The target is the sulfur carrier subunit of molybdopterin synthase from Agaricomycotina: MKPITVLYFASIRTHLGIEQESFPAPSTLSKVKAEIVSRHPDDKTKSILEGCMWSVGDEMADEDEDGDKEIKGGVVVAVIPPVSGG

The starting binder is a nanobody of 118 residues: QVQLVETGGGLVQPGGSLKLSCAASGSLSRFGIVGWYRQAPGKQRELVATMVHTVPLISEDSVKGRFTISRDNAKNTVYLQMNSLKPEDTAVYYCNAMETRYGLETYWGQGTQVTVSS

Folding the sequences together gives this model.
């Protein structure tokens, strides 16, 4: 089964020093976010993620509305830190 | 299957501007993520700017406020507006597009040279 690929951009990409990371499928956005924090438990990662926008596949996602929706194997999730600084 | 072709590079004096274009041979709307990378001599290729769906992001602090990414899906083109160019911006600039719906597939252009004379 293909994994879920998370792509990191802007401040989260710089902070983690990695461009992407693979996660077990199927999942949800809430579980992916929690697993990112579990793998990278520092306070800065948590802070950046609390302000992020997200995309799932070809659509922007709202963590509150879409957090429990299924994400299938092979789907790409993007982590998009706030654009106010850029 | 999909070809990306960069244009707009060239030689420019410090403080000058260039606008790079990246034309896609197919529909650009299939790509949720597009971006520009650069590779200077002796350095690793680095992400400069990306557009995640409708959200533009500048990835390098050194170009923040000087470079702007945009896309025009109707014209199948991605742009990089580069202002206030510095010698440190000298590099080959590559267009990149990623499909995100059914797996990660990544496409690259051949690159266009930007040279900023000191």
């Amino acid at each position: 089964m293909k994994p879920i690929t998370v792509l990191y951009f802007a401040s989260i990409r710089t902070h983690l020093g990695i461009e992407q990371e693979s996660f077990p499928a199927p999942s949800t956005l809430s579980k992916v976010k929690a697993e990112i924090v579990s793998r990278h438990p520092d306070d800065k990662t948590k802070s950046i993620l609390e302000g992020c926008m997200w995309s799932v596949g070809d659509e922007m996602a709202d963590e509150d509305e879409d957090g429990d929706k299924e994400i299938k194997g092979g789907v790409v999730v993007a982590v998009i830190p706030p654009v106010s600084g850029g | 299957q999909v070809q990306l072709v960069e244009t707009g590079g060239g030689l420019v004096q410090p403080g000058g501007s260039l606008k790079l274009s990246c034309a896609a041979s197919g529909s650009l709307s299939r790509f949720g993520i597009v971006g520009w990378y650069r590779q200077a001599p002796g350095k690793q290729r680095e992400l400069v700017a990306t557009m995640v769906h409708t959200v533009p992001l500048i990835s390098e602090d050194s170009v923040k406020g000087r470079f702007t990414i945009s896309r025009d899906n109707a014209k199948n083109t991605v742009y990089l507006q580069m202002n206030s160019l510095k010698p440190e911006d000298t590099a080959v600039y590559y267009c990149n597009a990623m499909e995100t719906r059914y797996g990660l597939e990544t496409y690259w252009g051949q690159g266009t040279q930007v040279t900023v004379s000191s």

The site on the target includes the nonpolar strand residues Leu7, Met53, Val76, Ala78 and Ile80, a loop bearing Phe9 and Ala10, and Arg13 in a helix. Another loop presents Gly57, the acidic Asp58 and Glu59, and Met60. The nanobody meets this surface with all three of its binding loops, CDR1 to CDR3, and its framework residue Leu47.

Numbering runs sequentially along each chain and follows no antibody scheme. All substitutions are in the binder, and each variant is compared with the parent sequence, meaning the best design so far. The structures and binding effects here are inferred by computation rather than observed.

Problem: Relative to the parent sequence, would G103I be expected to raise or lower binding to the target?

Solution: Neither; predicted binding is about unchanged, and the parent stays. Gly103 in CDR3 makes a backbone-to-backbone hydrogen bond with target Gly74, whereas isoleucine rests against target Lys2. A backbone bond also forms between binder Tyr102 and target Val75, while the one between binder Thr100 and target Val76 disappears. The gains and losses seem to cancel.

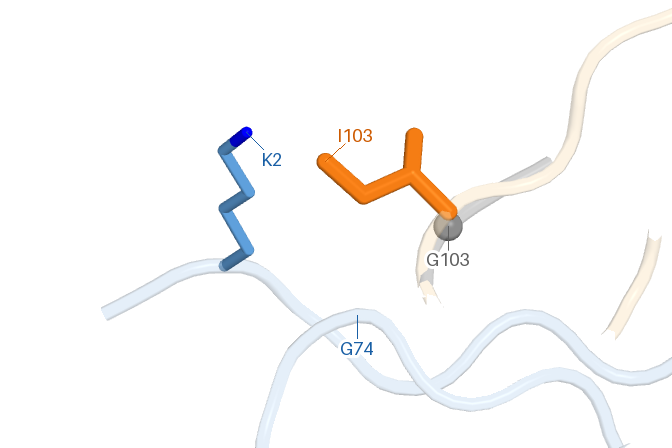
G103I is shown with target Lys2 and Gly74, the old side chain in gray, the new one in orange and the target residues in blue. In every panel, a dashed line is a polar contact in that particular model; a bond that most other predictions lack is treated as absent in the text.

Problem: Suppose we drop I33T from the panel. Would that mean missing a better binder?

Solution: No, drop it; predicted binding declines. Ile33 in CDR1 lies against target Phe9. Threonine keeps that contact, but binder Thr100 loses its hydrogen bonds to the backbone of target Gly57 and Val76. A smaller, more polar side chain is probably a poorer partner for the aromatic ring.

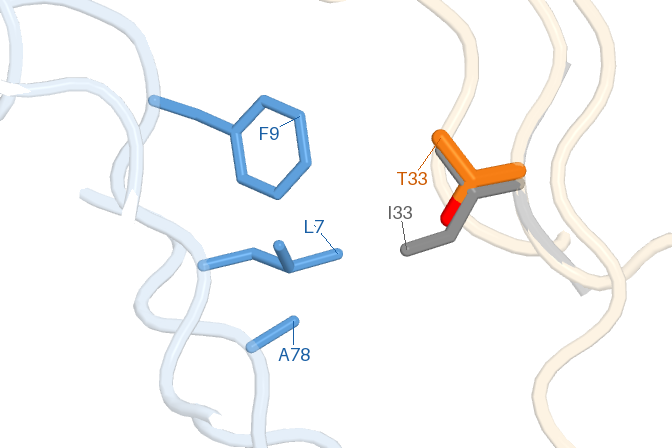
I33T is shown with target Leu7, Phe9 and Ala78.

Problem: How would L104F change the interaction with the target?

Solution: It is predicted to change little, so leucine stays. Leu104 in CDR3 sits against target Leu7 and Val76, and phenylalanine reaches Thr5 as well. Elsewhere, binder His53 trades its hydrogen bond to target Ser55 for one to the Asp58 backbone, and binder Val55 leaves target Met53. The larger ring appears to fit without net benefit.

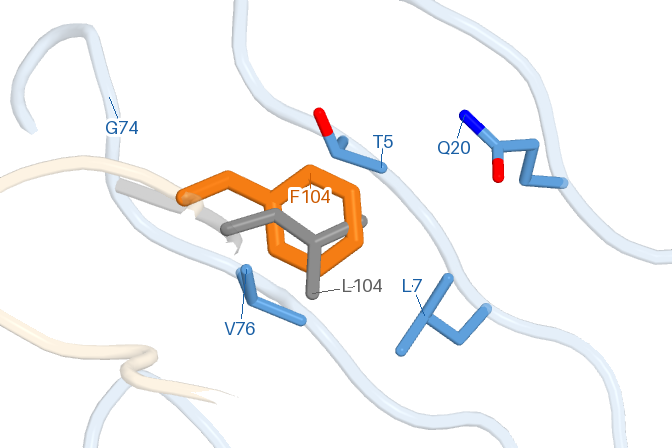
L104F is shown with target Thr5, Leu7, Gln20, Gly74 and Val76.

Problem: Should we expect S59I+L104F to raise or lower binding compared with the parent sequence?

Solution: Neither; modelled binding is about the same, and the pair is not kept. Ser59 in CDR2 has no stable partner, and isoleucine there only grazes target Val83. Binder Phe104 again covers target Thr5, Leu7 and Val76. Among other rearrangements, binder His53 exchanges target Ser55 for the backbone of Asp58 and Glu59, and binder Val52 loses target Phe9. Extra nonpolar bulk at position 59 apparently finds little to bury.

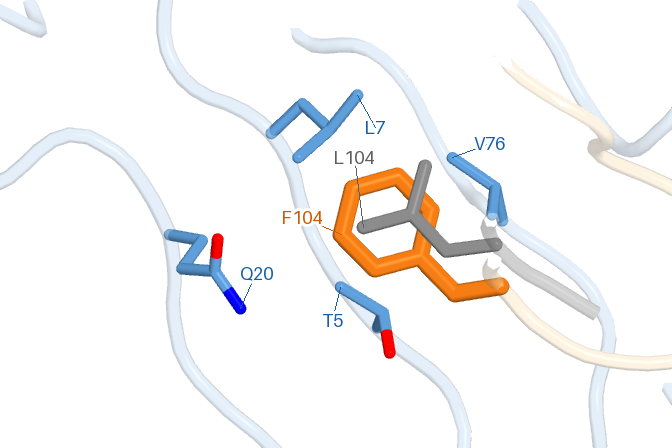
L104F is shown with target Thr5, Leu7, Gln20 and Val76.

Problem: If we leave L104S out, do we miss a better binder?

Solution: No, leave it out; computed binding falls. Where leucine fits against target Leu7 and Val76, serine merely brushes Thr5, Gly74 and Val76. New contacts from binder Met98 to target Val76 and from binder Thr100 to target Asp58 do not compensate. Since phenylalanine is tolerated, this position seems to need a sizeable hydrophobic group.

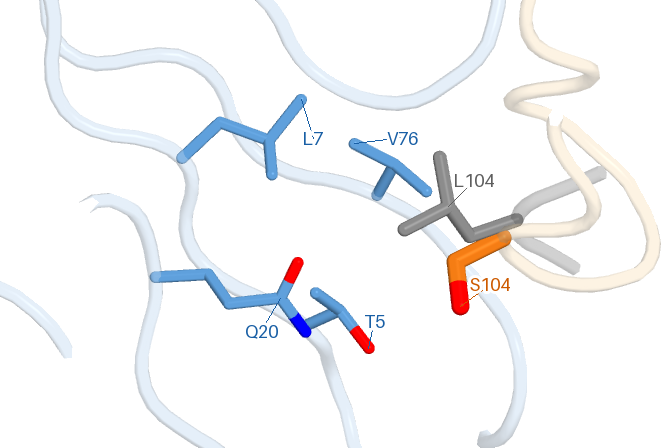
L104S is shown with target Thr5, Leu7, Gln20 and Val76.

Problem: What would S59D do to the interaction?

Solution: It is predicted to strengthen it, and S59D enters the parent sequence. Serine has no lasting contact here, but aspartate forms a hydrogen bond to the backbone of target Ala10. Its carboxylate reaches farther than a hydroxyl and is a good acceptor for a backbone amide. That plausibly outweighs the loss of the bond between binder His53 and target Ser55.

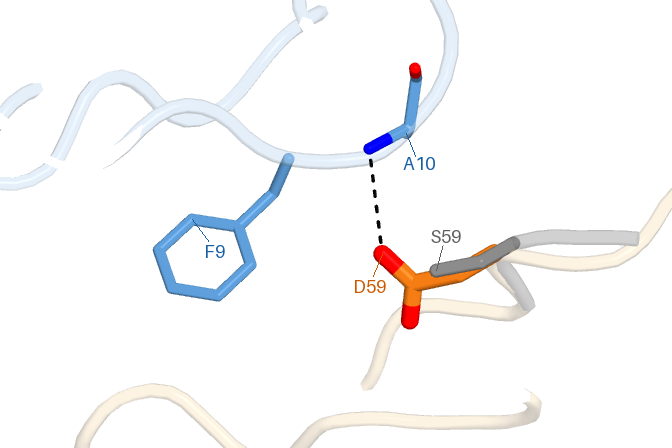
S59D is shown with target Phe9 and Ala10.

Problem: Against this new parent sequence, would I33S be expected to raise or lower binding?

Solution: Lower it, by prediction, so isoleucine stays. Serine scarcely reaches target Phe9, on which isoleucine rests, and the backbone bond between binder Thr100 and target Val76 is lost. As with threonine, the likely cost is the removal of nonpolar surface beside the ring.

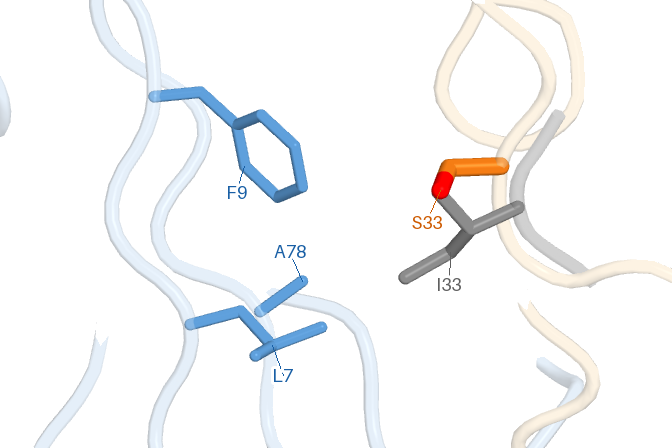
I33S is shown with target Leu7, Phe9 and Ala78.

Problem: Would dropping H53L from the panel cost us a better binder?

Solution: Yes, keep it; it is predicted to bind better and joins the parent sequence. In CDR2, histidine and leucine both lie against target Asp58, Glu59 and Met60, and with leucine, binder Val55 regains contact with target Ile80. Histidine has already lost its bond to target Ser55, so there may be little polar interaction to sacrifice, while leucine may better suit the methionine and the carbon portions of the acidic side chains.

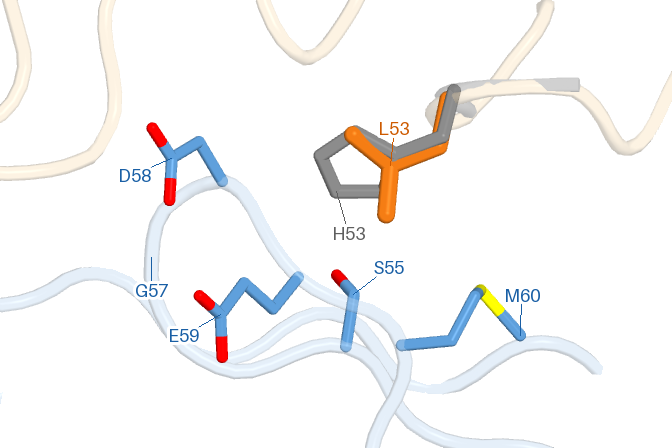
H53L is shown with target Ser55, Gly57, Asp58, Glu59 and Met60.

Problem: How would R101K alter the interaction with the target?

Solution: It is expected to make little difference, and the parent is retained. Arg101 in CDR3 forms a salt bridge with target Asp58, whereas lysine only skims Gly57, Asp58 and Val75. The contacts do not explain why losing the bridge costs so little, though keeping a positive charge near the acidic loop may suffice.

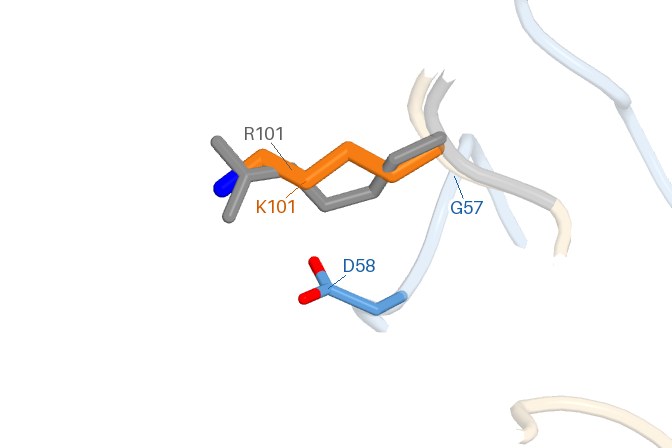
R101K is shown with target Gly57 and Asp58.

Problem: Relative to the parent sequence, is M98S likely to raise or lower binding?

Solution: Predicted binding is lower, so methionine stays. Met98 in CDR3 makes only glancing contact with target Leu7, and serine makes none that persists. Binder Leu47 also loses target Phe9. Methionine may support neighbouring side chains, since its direct contact seems too slight to explain the decline.

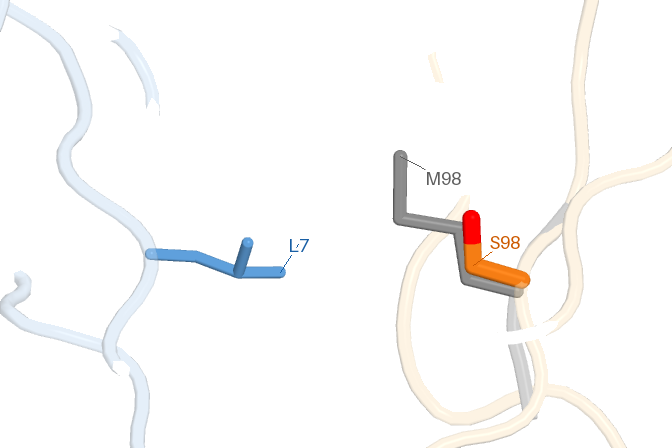
M98S is shown with target Leu7.

Problem: Suppose we pass over I33T+V52P. Are we missing a better binder?

Solution: No, discard it; predicted binding declines sharply. Binder Thr33 still meets target Phe9, and Pro52 in CDR2 keeps valine's partners, target Phe9 and Ile80. Despite gains in CDR3, however, binder Leu47 loses target Phe9, binder Val55 loses target Met60, and binder Thr100 loses its bond to target Gly57. Proline restricts the backbone and may distort CDR2, but I33T is unfavorable alone in an earlier parent, so the blame cannot be cleanly divided.

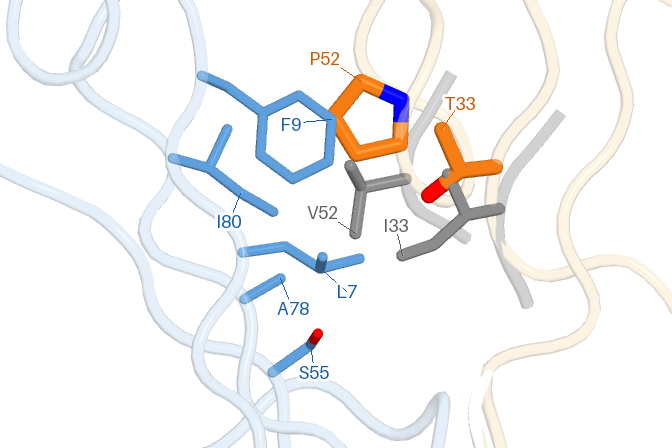
I33T+V52P is shown with target Leu7, Phe9, Ser55, Ala78 and Ile80.

Problem: How would D59S change the interaction?

Solution: It is computed to weaken it, so aspartate stays. The restored serine lightly touches target Ala10 without the backbone hydrogen bond, and binder Thr100 no longer rests on target Gly57. This reversal supports the inference that the aspartate's bond matters, now with leucine at binder position 53.

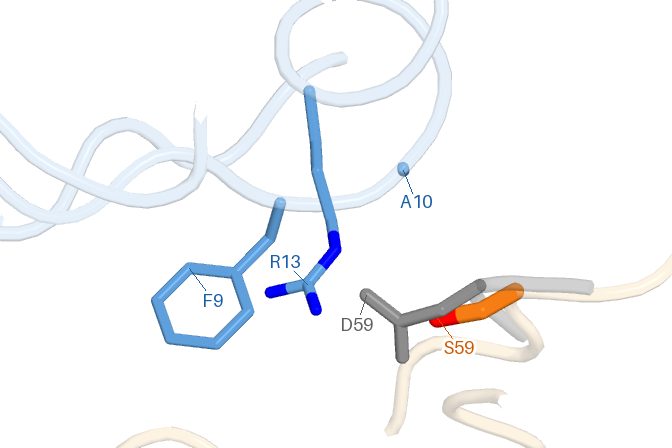
D59S is shown with target Phe9, Ala10 and Arg13.

Problem: Would V52F be expected to raise or lower binding relative to the parent sequence?

Solution: Lower it, according to the prediction, and valine stays. Phenylalanine keeps target Phe9 and Ile80 and adds Ala78. But binder Val55 loses target Ile80, and binder Leu57 moves from target Phe9 and Ile80 to Ala10 and Val83. The ring seems to gain its contact by crowding out its neighbours.

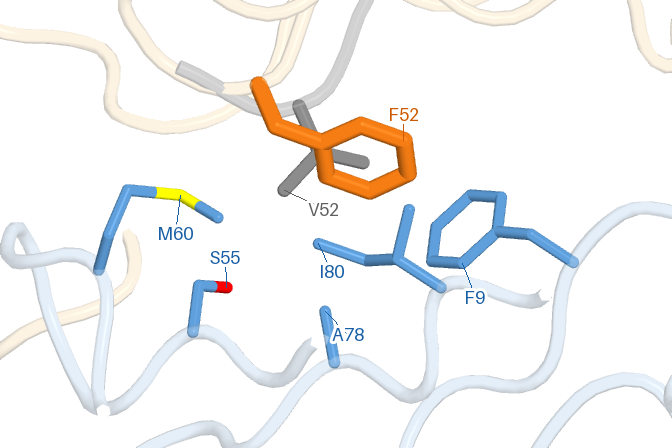
V52F is shown with target Phe9, Ser55, Met60, Ala78 and Ile80.

Problem: If V55G+L104F comes off the panel, does a better binder go with it?

Solution: No, let it go; modelled binding is far weaker. Val55 in CDR2 nestles among target Met53, Met60 and Ile80, while glycine hardly reaches Met60. Binder Phe104 adds target Thr5 as before. The nanobody shifts on the target, with its Ile33 and Val52 losing target Phe9 and its Leu47 losing target Arg13. Because L104F is neutral in an earlier parent, suspicion falls on the missing valine, though V55G is not tested alone.

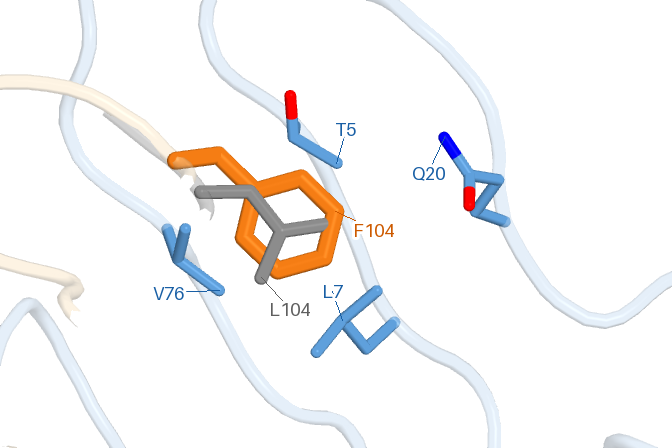
L104F is shown with target Thr5, Leu7, Gln20 and Val76.

Problem: What effect would G32T+R101K have on the interaction?

Solution: It is predicted to strengthen it, and both substitutions enter the parent sequence. Gly32 in CDR1 has no consistent contact, but threonine leans on target Asp58. Binder Lys101 this time preserves arginine's salt bridge to that same residue, although binder Thr100 loses its packing against target Gly57. Since R101K alone is neutral in the same parent, the gain probably comes from threonine, by itself or in cooperation with lysine.

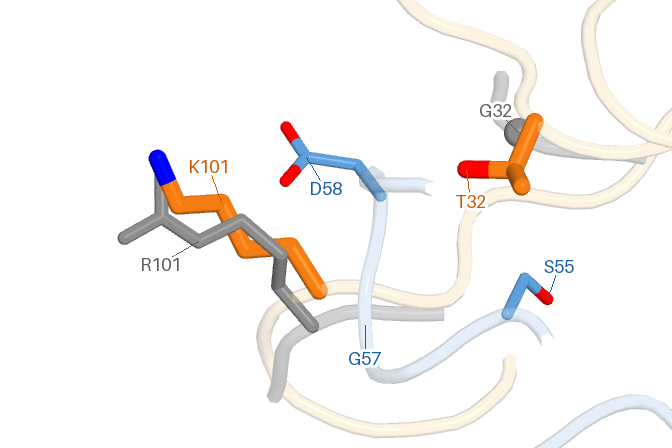
G32T+R101K is shown with target Ser55, Gly57 and Asp58.

Problem: Compared with the parent sequence, should I33D raise or lower binding?

Solution: It lowers predicted binding greatly and is not kept. Isoleucine's packing against target Phe9 gives way to faint contact with Leu7 and Phe9. A carboxylate is costly to strip of water, and these nonpolar residues offer nothing in return, which may explain a steeper fall than with threonine or serine.

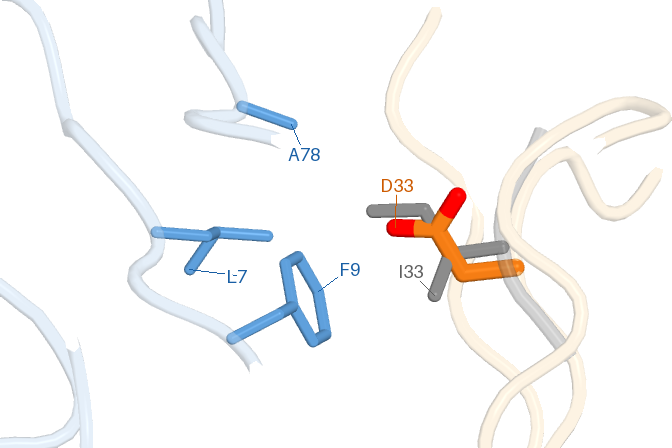
I33D is shown with target Leu7, Phe9 and Ala78.

The best design overall carries G32T+H53L+S59D+R101K. It is predicted to bind far better than the starting nanobody, and its interface is modelled with confidence.

Its sequence is: QVQLVETGGGLVQPGGSLKLSCAASGSLSRFTIVGWYRQAPGKQRELVATMVLTVPLIDEDSVKGRFTISRDNAKNTVYLQMNSLKPEDTAVYYCNAMETKYGLETYWGQGTQVTVSS

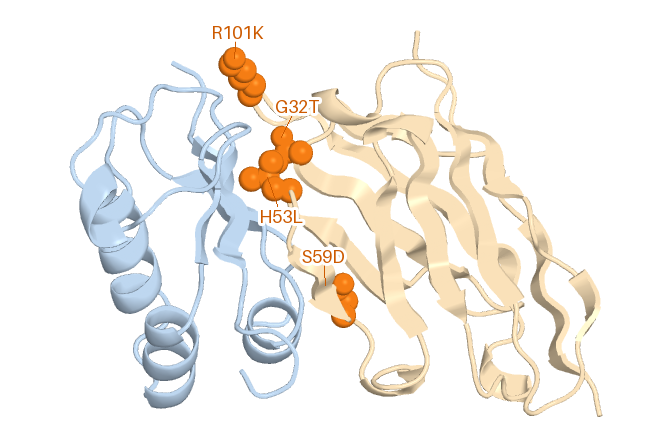
The final complex is shown with the target in pale blue, the binder in pale orange and the side chains that differ from the start as orange spheres.

What, then, does this target want? The predictions favor a closely fitted hydrophobic cluster around target Phe9 and Ile80, supplied by binder Ile33, Leu47, Thr50, Val52, Val55 and Leu57. They also favor leucine at binder position 53 beside target Met60, methionine over serine at binder position 98, and leucine or phenylalanine at binder position 104 over target Leu7 and Val76.

Around that cluster, they favor well-placed polar groups: binder Asp59 bonding to the backbone of target Ala10, and binder Thr32 with a positively charged Lys101 at target Asp58. Binder Thr100 and Gly103 add hydrogen bonds to the backbone of target Gly57 and Gly74, respectively.

In the binder, the predictions argue against small polar or acidic residues at position 33, serine at 59, 98 or 104, and a bulky ring at 52. Proline at 52 and glycine at 55 also look risky, although each is seen only alongside another substitution.